The target, a bacterial DUF4258 domain-containing protein: MDILTIRKKIAAGNFNIVDHALTEAFKDGISVNDIIYCINNGKIIETYPSRKRCLIFSMLNLDIPLHVAVDYSSEEIDIMTAYIPDSRSWIKFQIRKRGKK

The starting nanobody: QVQLVESGGGLVQPGGSLRLSCAASGFTFSKSNMNWVRQPPGKGLEWVSGISGNGDLITYADSVEGRFTIIRDNDKKMVYLQMTSLKTEDTAVYYCAKDFYVFKRRGETHEISDSEGQGTQVTVSS

Predicted starting complex, target first:
């Protein structure tokens, strides 16, 4: 799945935000607009083809990093989670660290 | 501070054409997604078309695809909707909207918009 196809579905209203994603985003002060911004301006940093999922990264305004997890297994895409990545778990917020404690 | 002013509406016969204009100010226009939405008489809002800030993503509702063309001019901070082959069901108030999106939550439709104008009336009638 490429990012332009995902963005086209967002623009057409063919997407769903699961409650968990919205609840967790609000705890971090992340709005629906921030989630959409990340998809429209970010890039795919991880792909999970067997589950038809991907992880999108962007820097928000004020240098806040955001990760948005997208499920594209159906006609509408599902936004599964949105969170501010921890620098202890991610190199430059884009490369997952392994075996870290 | 964000201002969106629509114009170009009017009365037109079925099969006719109109070009709507939207003048934008008060924000970084080239970085904002712009949309046309419409409200038919006695009905809710219906998304019509969208164009990304740099113009590389253009989308249309199925009901207007092939008949309407969205155009942006970032130098003049203008968005246009070129409408052709107009039908009576295209009768509506047309709004220019900044960063308008429709999404679902628990099967319910939700709309989010940063700003929209006051609208321009399009009437398609014999």
């Amino acid at each position: 799945m490429d990012i332009l196809t995902i963005r086209k579905k967002i623009a057409a209203g063919n997407f769903n935000i699961v409650d968990h994603a919205l609840t967790e985003a609000f705890k971090d002060g992340i709005s629906v607009n921030d989630i959409i911004y990340c998809i429209n301006n970010g890039k795919i940093i991880e792909t999970y083809p067997s589950r038809k999922r991907c992880l999108i990264f962007s820097m928000l305004n004020l240098d806040i990093p955001l990760h948005v997890a997208v499920d594209y297994s159906s006609e509408e895409i599902d936004i599964m989670t949105a969170y501010i990545p921890d620098s202890r778990s991610w190199i430059k917020f884009q490369i997952r660290k392994r075996g870290k404690k | 501070q964000v201002q969106l002013v629509e114009s170009g509406g009017g009365l037109v016969q079925p099969g006719g054409s109109l070009r709507l204009s939207c003048a934008a100010s008060g924000f970084t226009f080239s970085k904002s997604n712009m949309n046309w939405v419409r409200q038919p008489p006695g009905k809710g809002l219906e998304w019509v078309s969208g164009i990304s800030g740099n113009g590389d993503l253009i989308t249309y509702a199925d009901s207007v695809e092939g008949r309407f063309t969205i155009i942006r001019d970032n130098d003049k901070k203008m968005v246009y909707l070129q409408m052709t082959s107009l039908k009576t069901e295209d009768t509506a108030v047309y709004y220019c909207a900044k960063d308008f999106y429709v999404f679902k939550r628990r099967g319910e439709t939700h709309e989010i918009s940063d700003s929209e104008g006051q609208g321009t009336q399009v009437t398609v009638s014999s």

In the starting model, the nanobody covered helical target residues from R7 to A12 and V32 to N40, paired with the strand from F15 to I17, and reached D19, L22 and E76. Numbering is sequential along each chain, with no antibody scheme. All structures here were modelled and all binding effects predicted from them, with nothing measured. Each mutant was compared with the parent, meaning the best design up to that point.

The first mutant changed K to N at position 104. The lysine had made backbone hydrogen bonds with target F15 and I17, leaned on N16 and formed a salt bridge with E76. In the computational screen, this was predicted to weaken binding. No reliable pose emerged, so blaming the lost charge and reach is an inference.

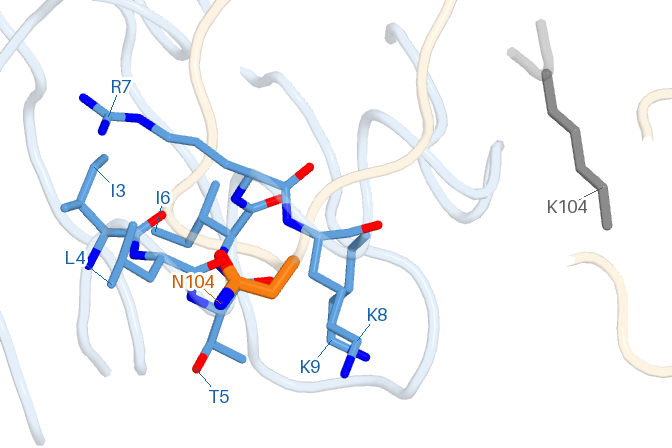
K to N at position 104, overlaid on the parent's pose, with the old side chain gray, the new one orange and target residues I3 to K9 blue. The close-ups each come from a single predicted structure, whose polar contacts are dashed; the text counts only contacts that most of the models share.

Next came L to I at position 57, where leucine had rested against target R7 and K8. Predicted affinity improved, and this mutant became the parent. Isoleucine kept those neighbours and added L4. Its branch near the backbone may have fitted the helix surface better.

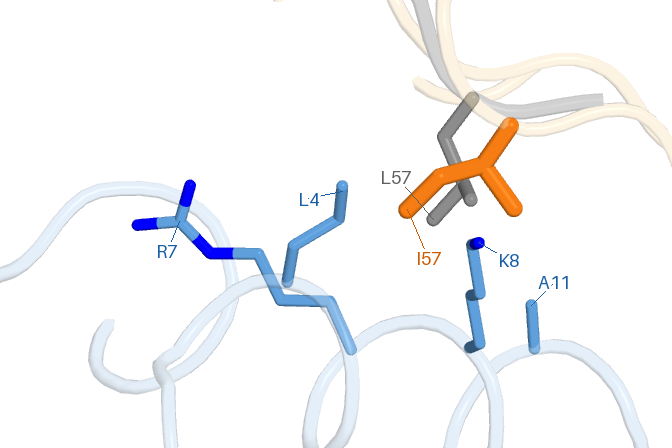
L to I at position 57, with target L4, R7, K8 and A11.

On this parent, K to N at position 104 again replaced the lysine lying along the target strand and paired with E76. The modelled interaction suffered badly. The binder could not be placed with confidence, suggesting that I57 did not make up for the lysine.

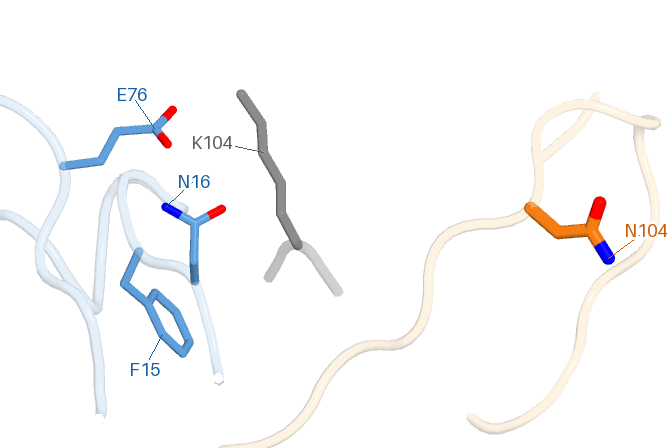
K to N at position 104, overlaid on the parent's pose, with target F15, N16 and E76.

R to V at position 105 replaced an arginine that had formed a salt bridge with target D19 and touched L22. The screen predicted much stronger binding, and the substitution was kept. Valine retained only L22, while binder W47 regained its starting contact with target A12 and K104 lost its packing against E76 but kept the salt bridge. A compact hydrophobic group probably suited L22 better, and binder R106 was still there to pair with D19.

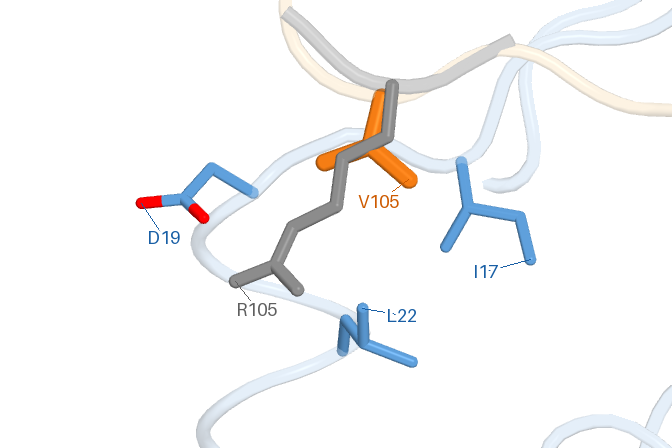
R to V at position 105, with target I17, D19 and L22.

K to R at position 104 exchanged the residue bonded to target F15, I17 and E76. Predicted affinity stayed about as it was, so lysine remained. Arginine preserved the backbone bonds and salt bridge and also touched N16. Apparently either long, positive side chain could serve.

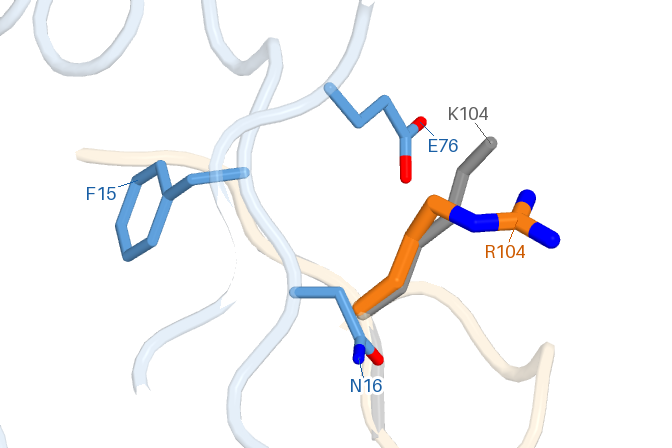
K to R at position 104, with target F15, N16 and E76.

I to M at position 57 altered the side chain against target R7 and K8. The computed interaction suffered greatly. Methionine touched the same residues, and binder K104 regained packing against E76, so the contacts did not explain the drop. A flexible, unbranched chain may have been costlier to hold in place.

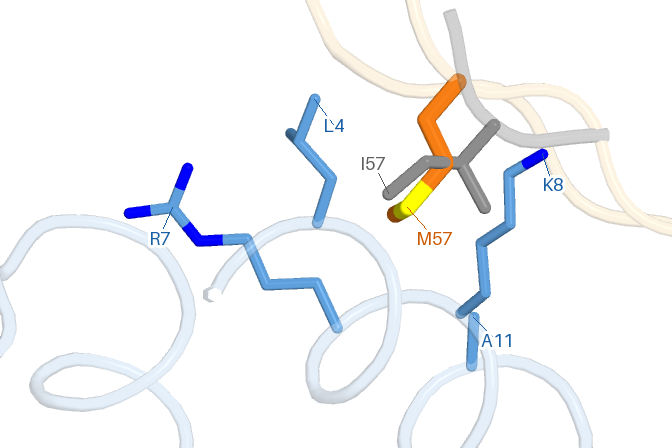
I to M at position 57, with target L4, R7, K8 and A11.

V to I at position 105 enlarged the residue touching target L22. Binding was predicted to be essentially unchanged, and valine stayed. Isoleucine also met L22, and its extra carbon found no new partner.

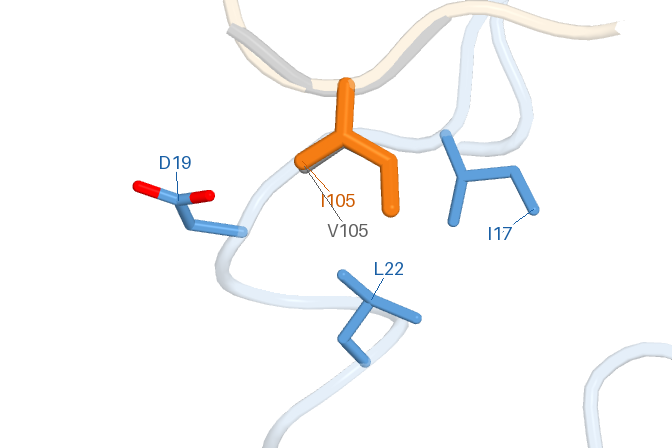
V to I at position 105, with target I17, D19 and L22.

F to I at position 103 replaced a ring nestled among target F15, I17 and V32. Expected affinity fell sharply. The mutant had no dependable pose, but a smaller aliphatic group plausibly could not fill that hydrophobic patch.

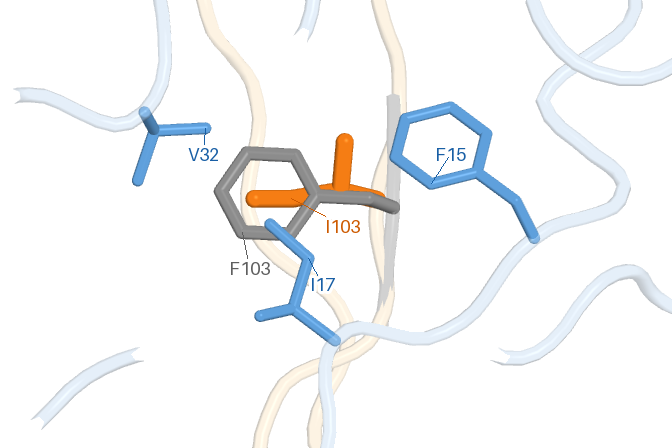
F to I at position 103, with target F15, I17 and V32.

D to S at position 56 changed a residue that only grazed target L4. The predicted interaction suffered. Serine made no consistent contact, which left the cause unclear. The aspartate's charge may have helped at a distance, given target R7 and K8 nearby.

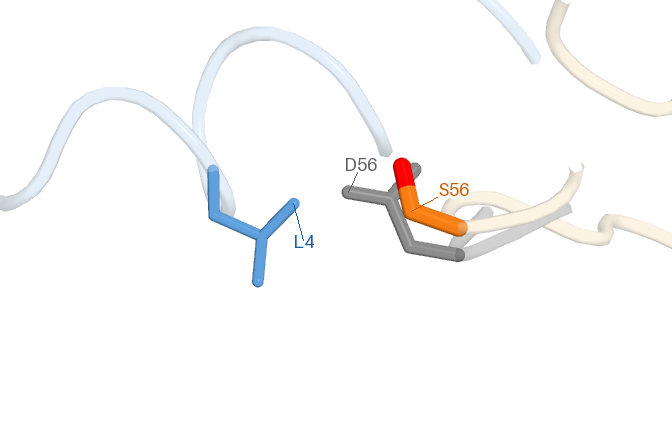
D to S at position 56, with target L4.

N to F at binder position 33 replaced an asparagine that just brushed target N40. The screen predicted weaker binding. Phenylalanine did reach target A11, but that contact perhaps failed to pay for fitting a ring where a small polar group had been.

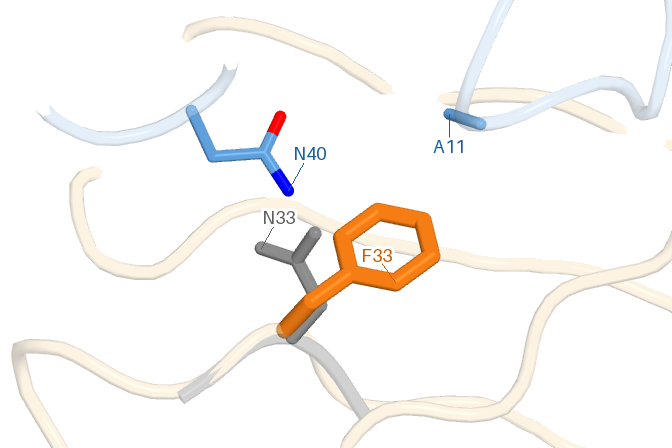
N to F at binder position 33, with target A11 and N40.

N to Y at position 33 replaced the same asparagine at the edge of target N40. Modelled affinity dropped steeply. Tyrosine also met A11, while binder W47 lost target A12. The still larger ring may have disturbed the neighbouring packing.

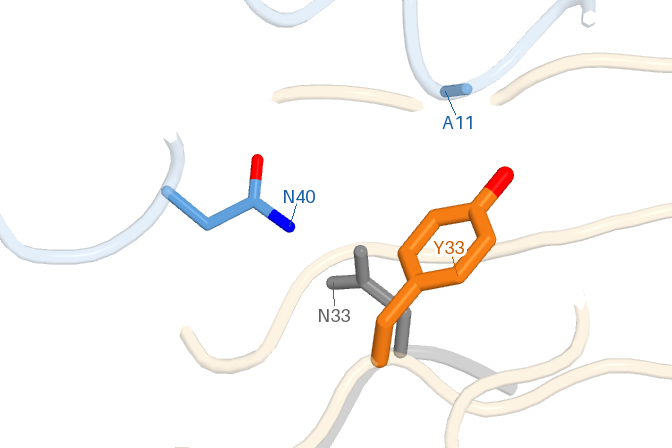
N to Y at binder position 33, with target A11 and N40.

K to H at position 104 swapped the lysine that held the target strand and E76. The interaction suffered in the prediction. Histidine kept the backbone pairing, packed against N16 and E76, and hydrogen bonded to E76 and the F15 backbone. Being mostly neutral, it probably could not replace the salt bridge despite those contacts.

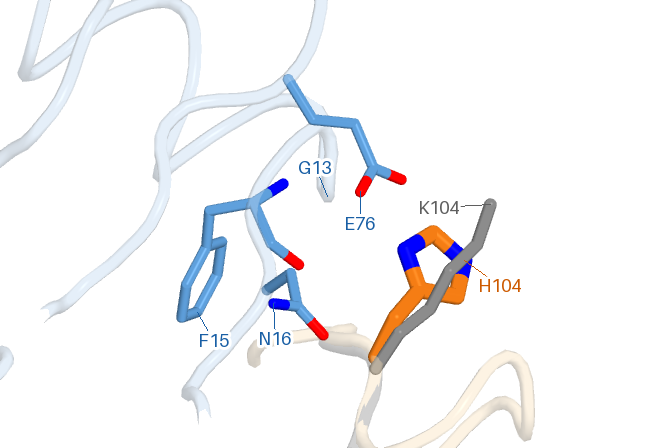
K to H at position 104, with target G13, F15, N16 and E76.

I to N at position 112 put a polar group where isoleucine had lain against target V32 and N33. This was predicted to weaken binding greatly. Asparagine hardly reached either residue, and binder W47 lost target A12. The likely cost was the hydrophobic cover over V32.

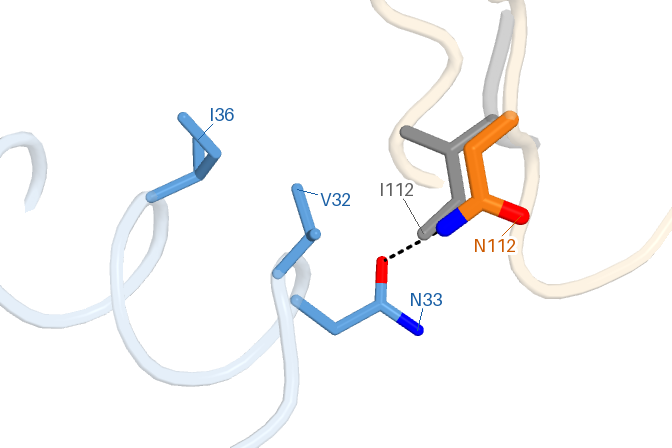
I to N at position 112, with target V32, N33 and I36.

F to L at position 103 replaced the ring contacting target F15, I17 and V32. Computed affinity was far lower, and no convincing pose was found. Together with the isoleucine result, this suggested that the patch needed the ring's size or flat shape as well as its hydrophobicity.

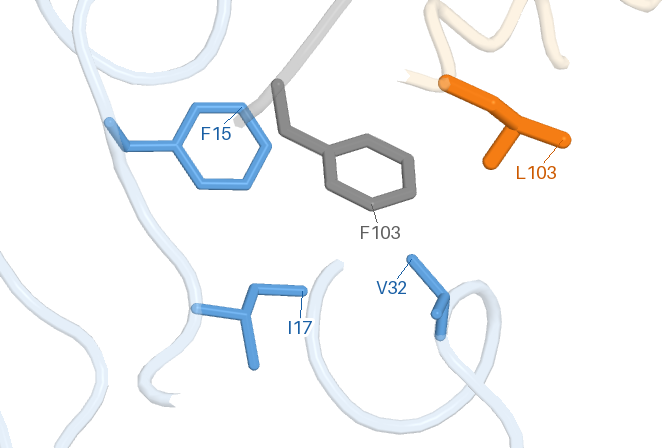
F to L at position 103, overlaid on the parent's pose, with target F15, I17 and V32.

T to V at position 59 changed a threonine that touched target A12 in the parent. The modelled interaction benefited, and the substitution was carried forward. Valine contacted K8, A11 and A12. Trading a hydroxyl for a methyl at nearly the same size probably suited the nonpolar alanine surface.

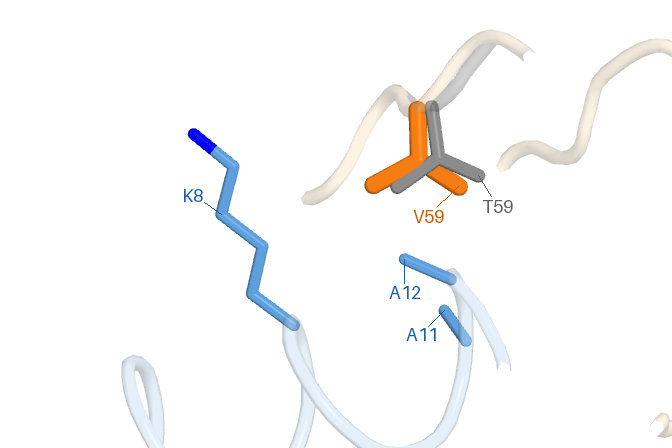
T to V at position 59, with target K8, A11 and A12.

V to Y at position 59 then replaced that valine against target K8, A11 and A12. The screen predicted much weaker binding. No trustworthy pose resulted, possibly because tyrosine was too bulky so close to the helix.

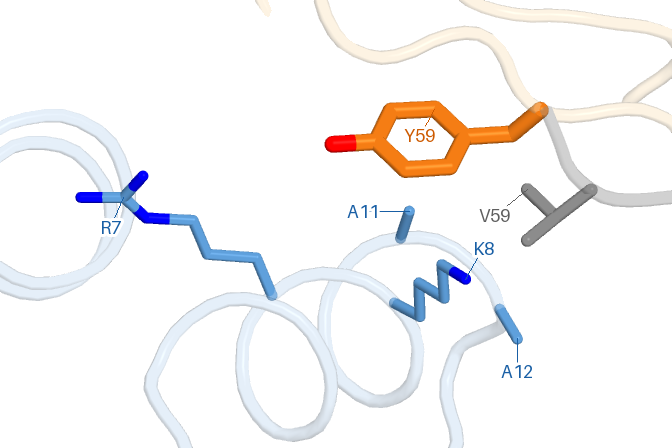
V to Y at position 59, with target R7, K8, A11 and A12.

K to N at position 104 was tried on the updated parent, whose lysine still bonded to target F15, I17 and E76. Predicted affinity fell a long way, and the pose was again uncertain. Asparagine can make the same backbone bonds in principle, so its short, neutral side chain was the likelier problem.

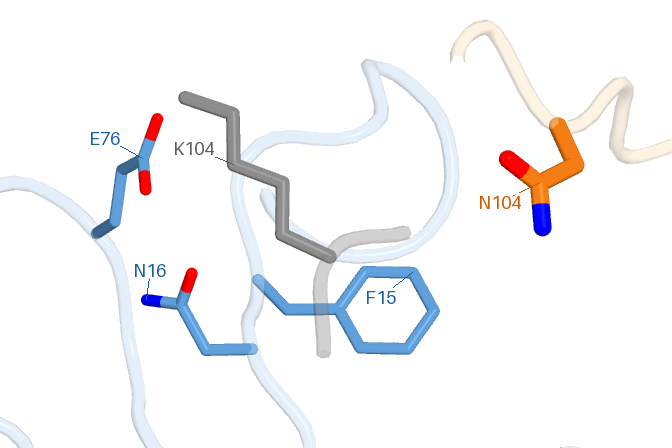
K to N at position 104, overlaid on the parent's pose, with target F15, N16 and E76.

V to T at position 105 introduced a hydroxyl where valine had met target L22. The computed interaction suffered. Threonine kept L22, touched I17 and hydrogen bonded to its backbone, and binder K104 packed against E76 again. The new bond may not have repaid the cost of stripping water from the hydroxyl.

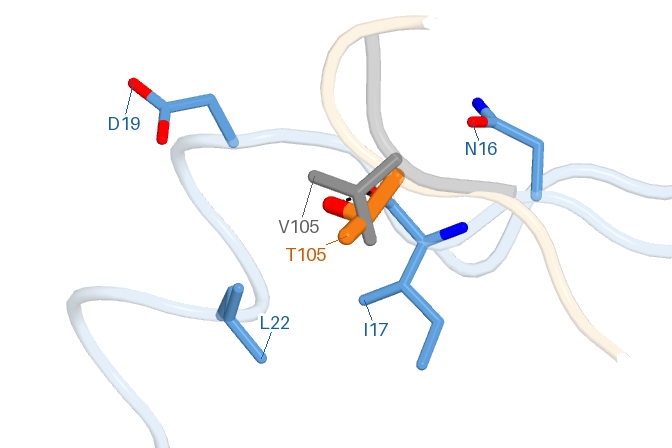
V to T at position 105, with target N16, I17, D19 and L22.

The best design overall combined L to I at position 57, T to V at position 59 and R to V at position 105. It had a confidently modelled interface and was predicted to bind far better than the start.

Its sequence: QVQLVESGGGLVQPGGSLRLSCAASGFTFSKSNMNWVRQPPGKGLEWVSGISGNGDIIVYADSVEGRFTIIRDNDKKMVYLQMTSLKTEDTAVYYCAKDFYVFKVRGETHEISDSEGQGTQVTVSS

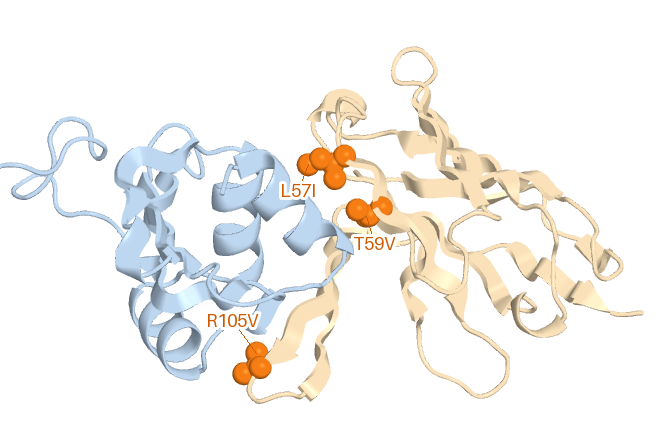
The whole final complex, with the target pale blue, the binder pale orange and the side chains that differ from the start as orange spheres.

For this target, the predictions favored an aromatic ring at binder position 103 against target F15, I17 and V32, followed by a long, positive K or R at 104 that paired with the strand and reached E76. Around that core they favored hydrophobic side chains branched near the backbone: I57 against target R7 and K8, V59 against A11 and A12, V or I at 105 against L22, and I112 against V32. Binder W47 on target A12, Y101 on I10, I36 and N40, and R106 on D19 completed the interface, though none was varied.

The predictions argued against rings at binder positions 33 and 59, methionine at 57, serine in place of D56, aliphatic replacements at 103, neutral residues at 104, and polar or charged groups in place of the hydrophobic ones at 59, 105 and 112. A side chain's size and polarity were generally a better guide to predicted binding than whether it added a contact.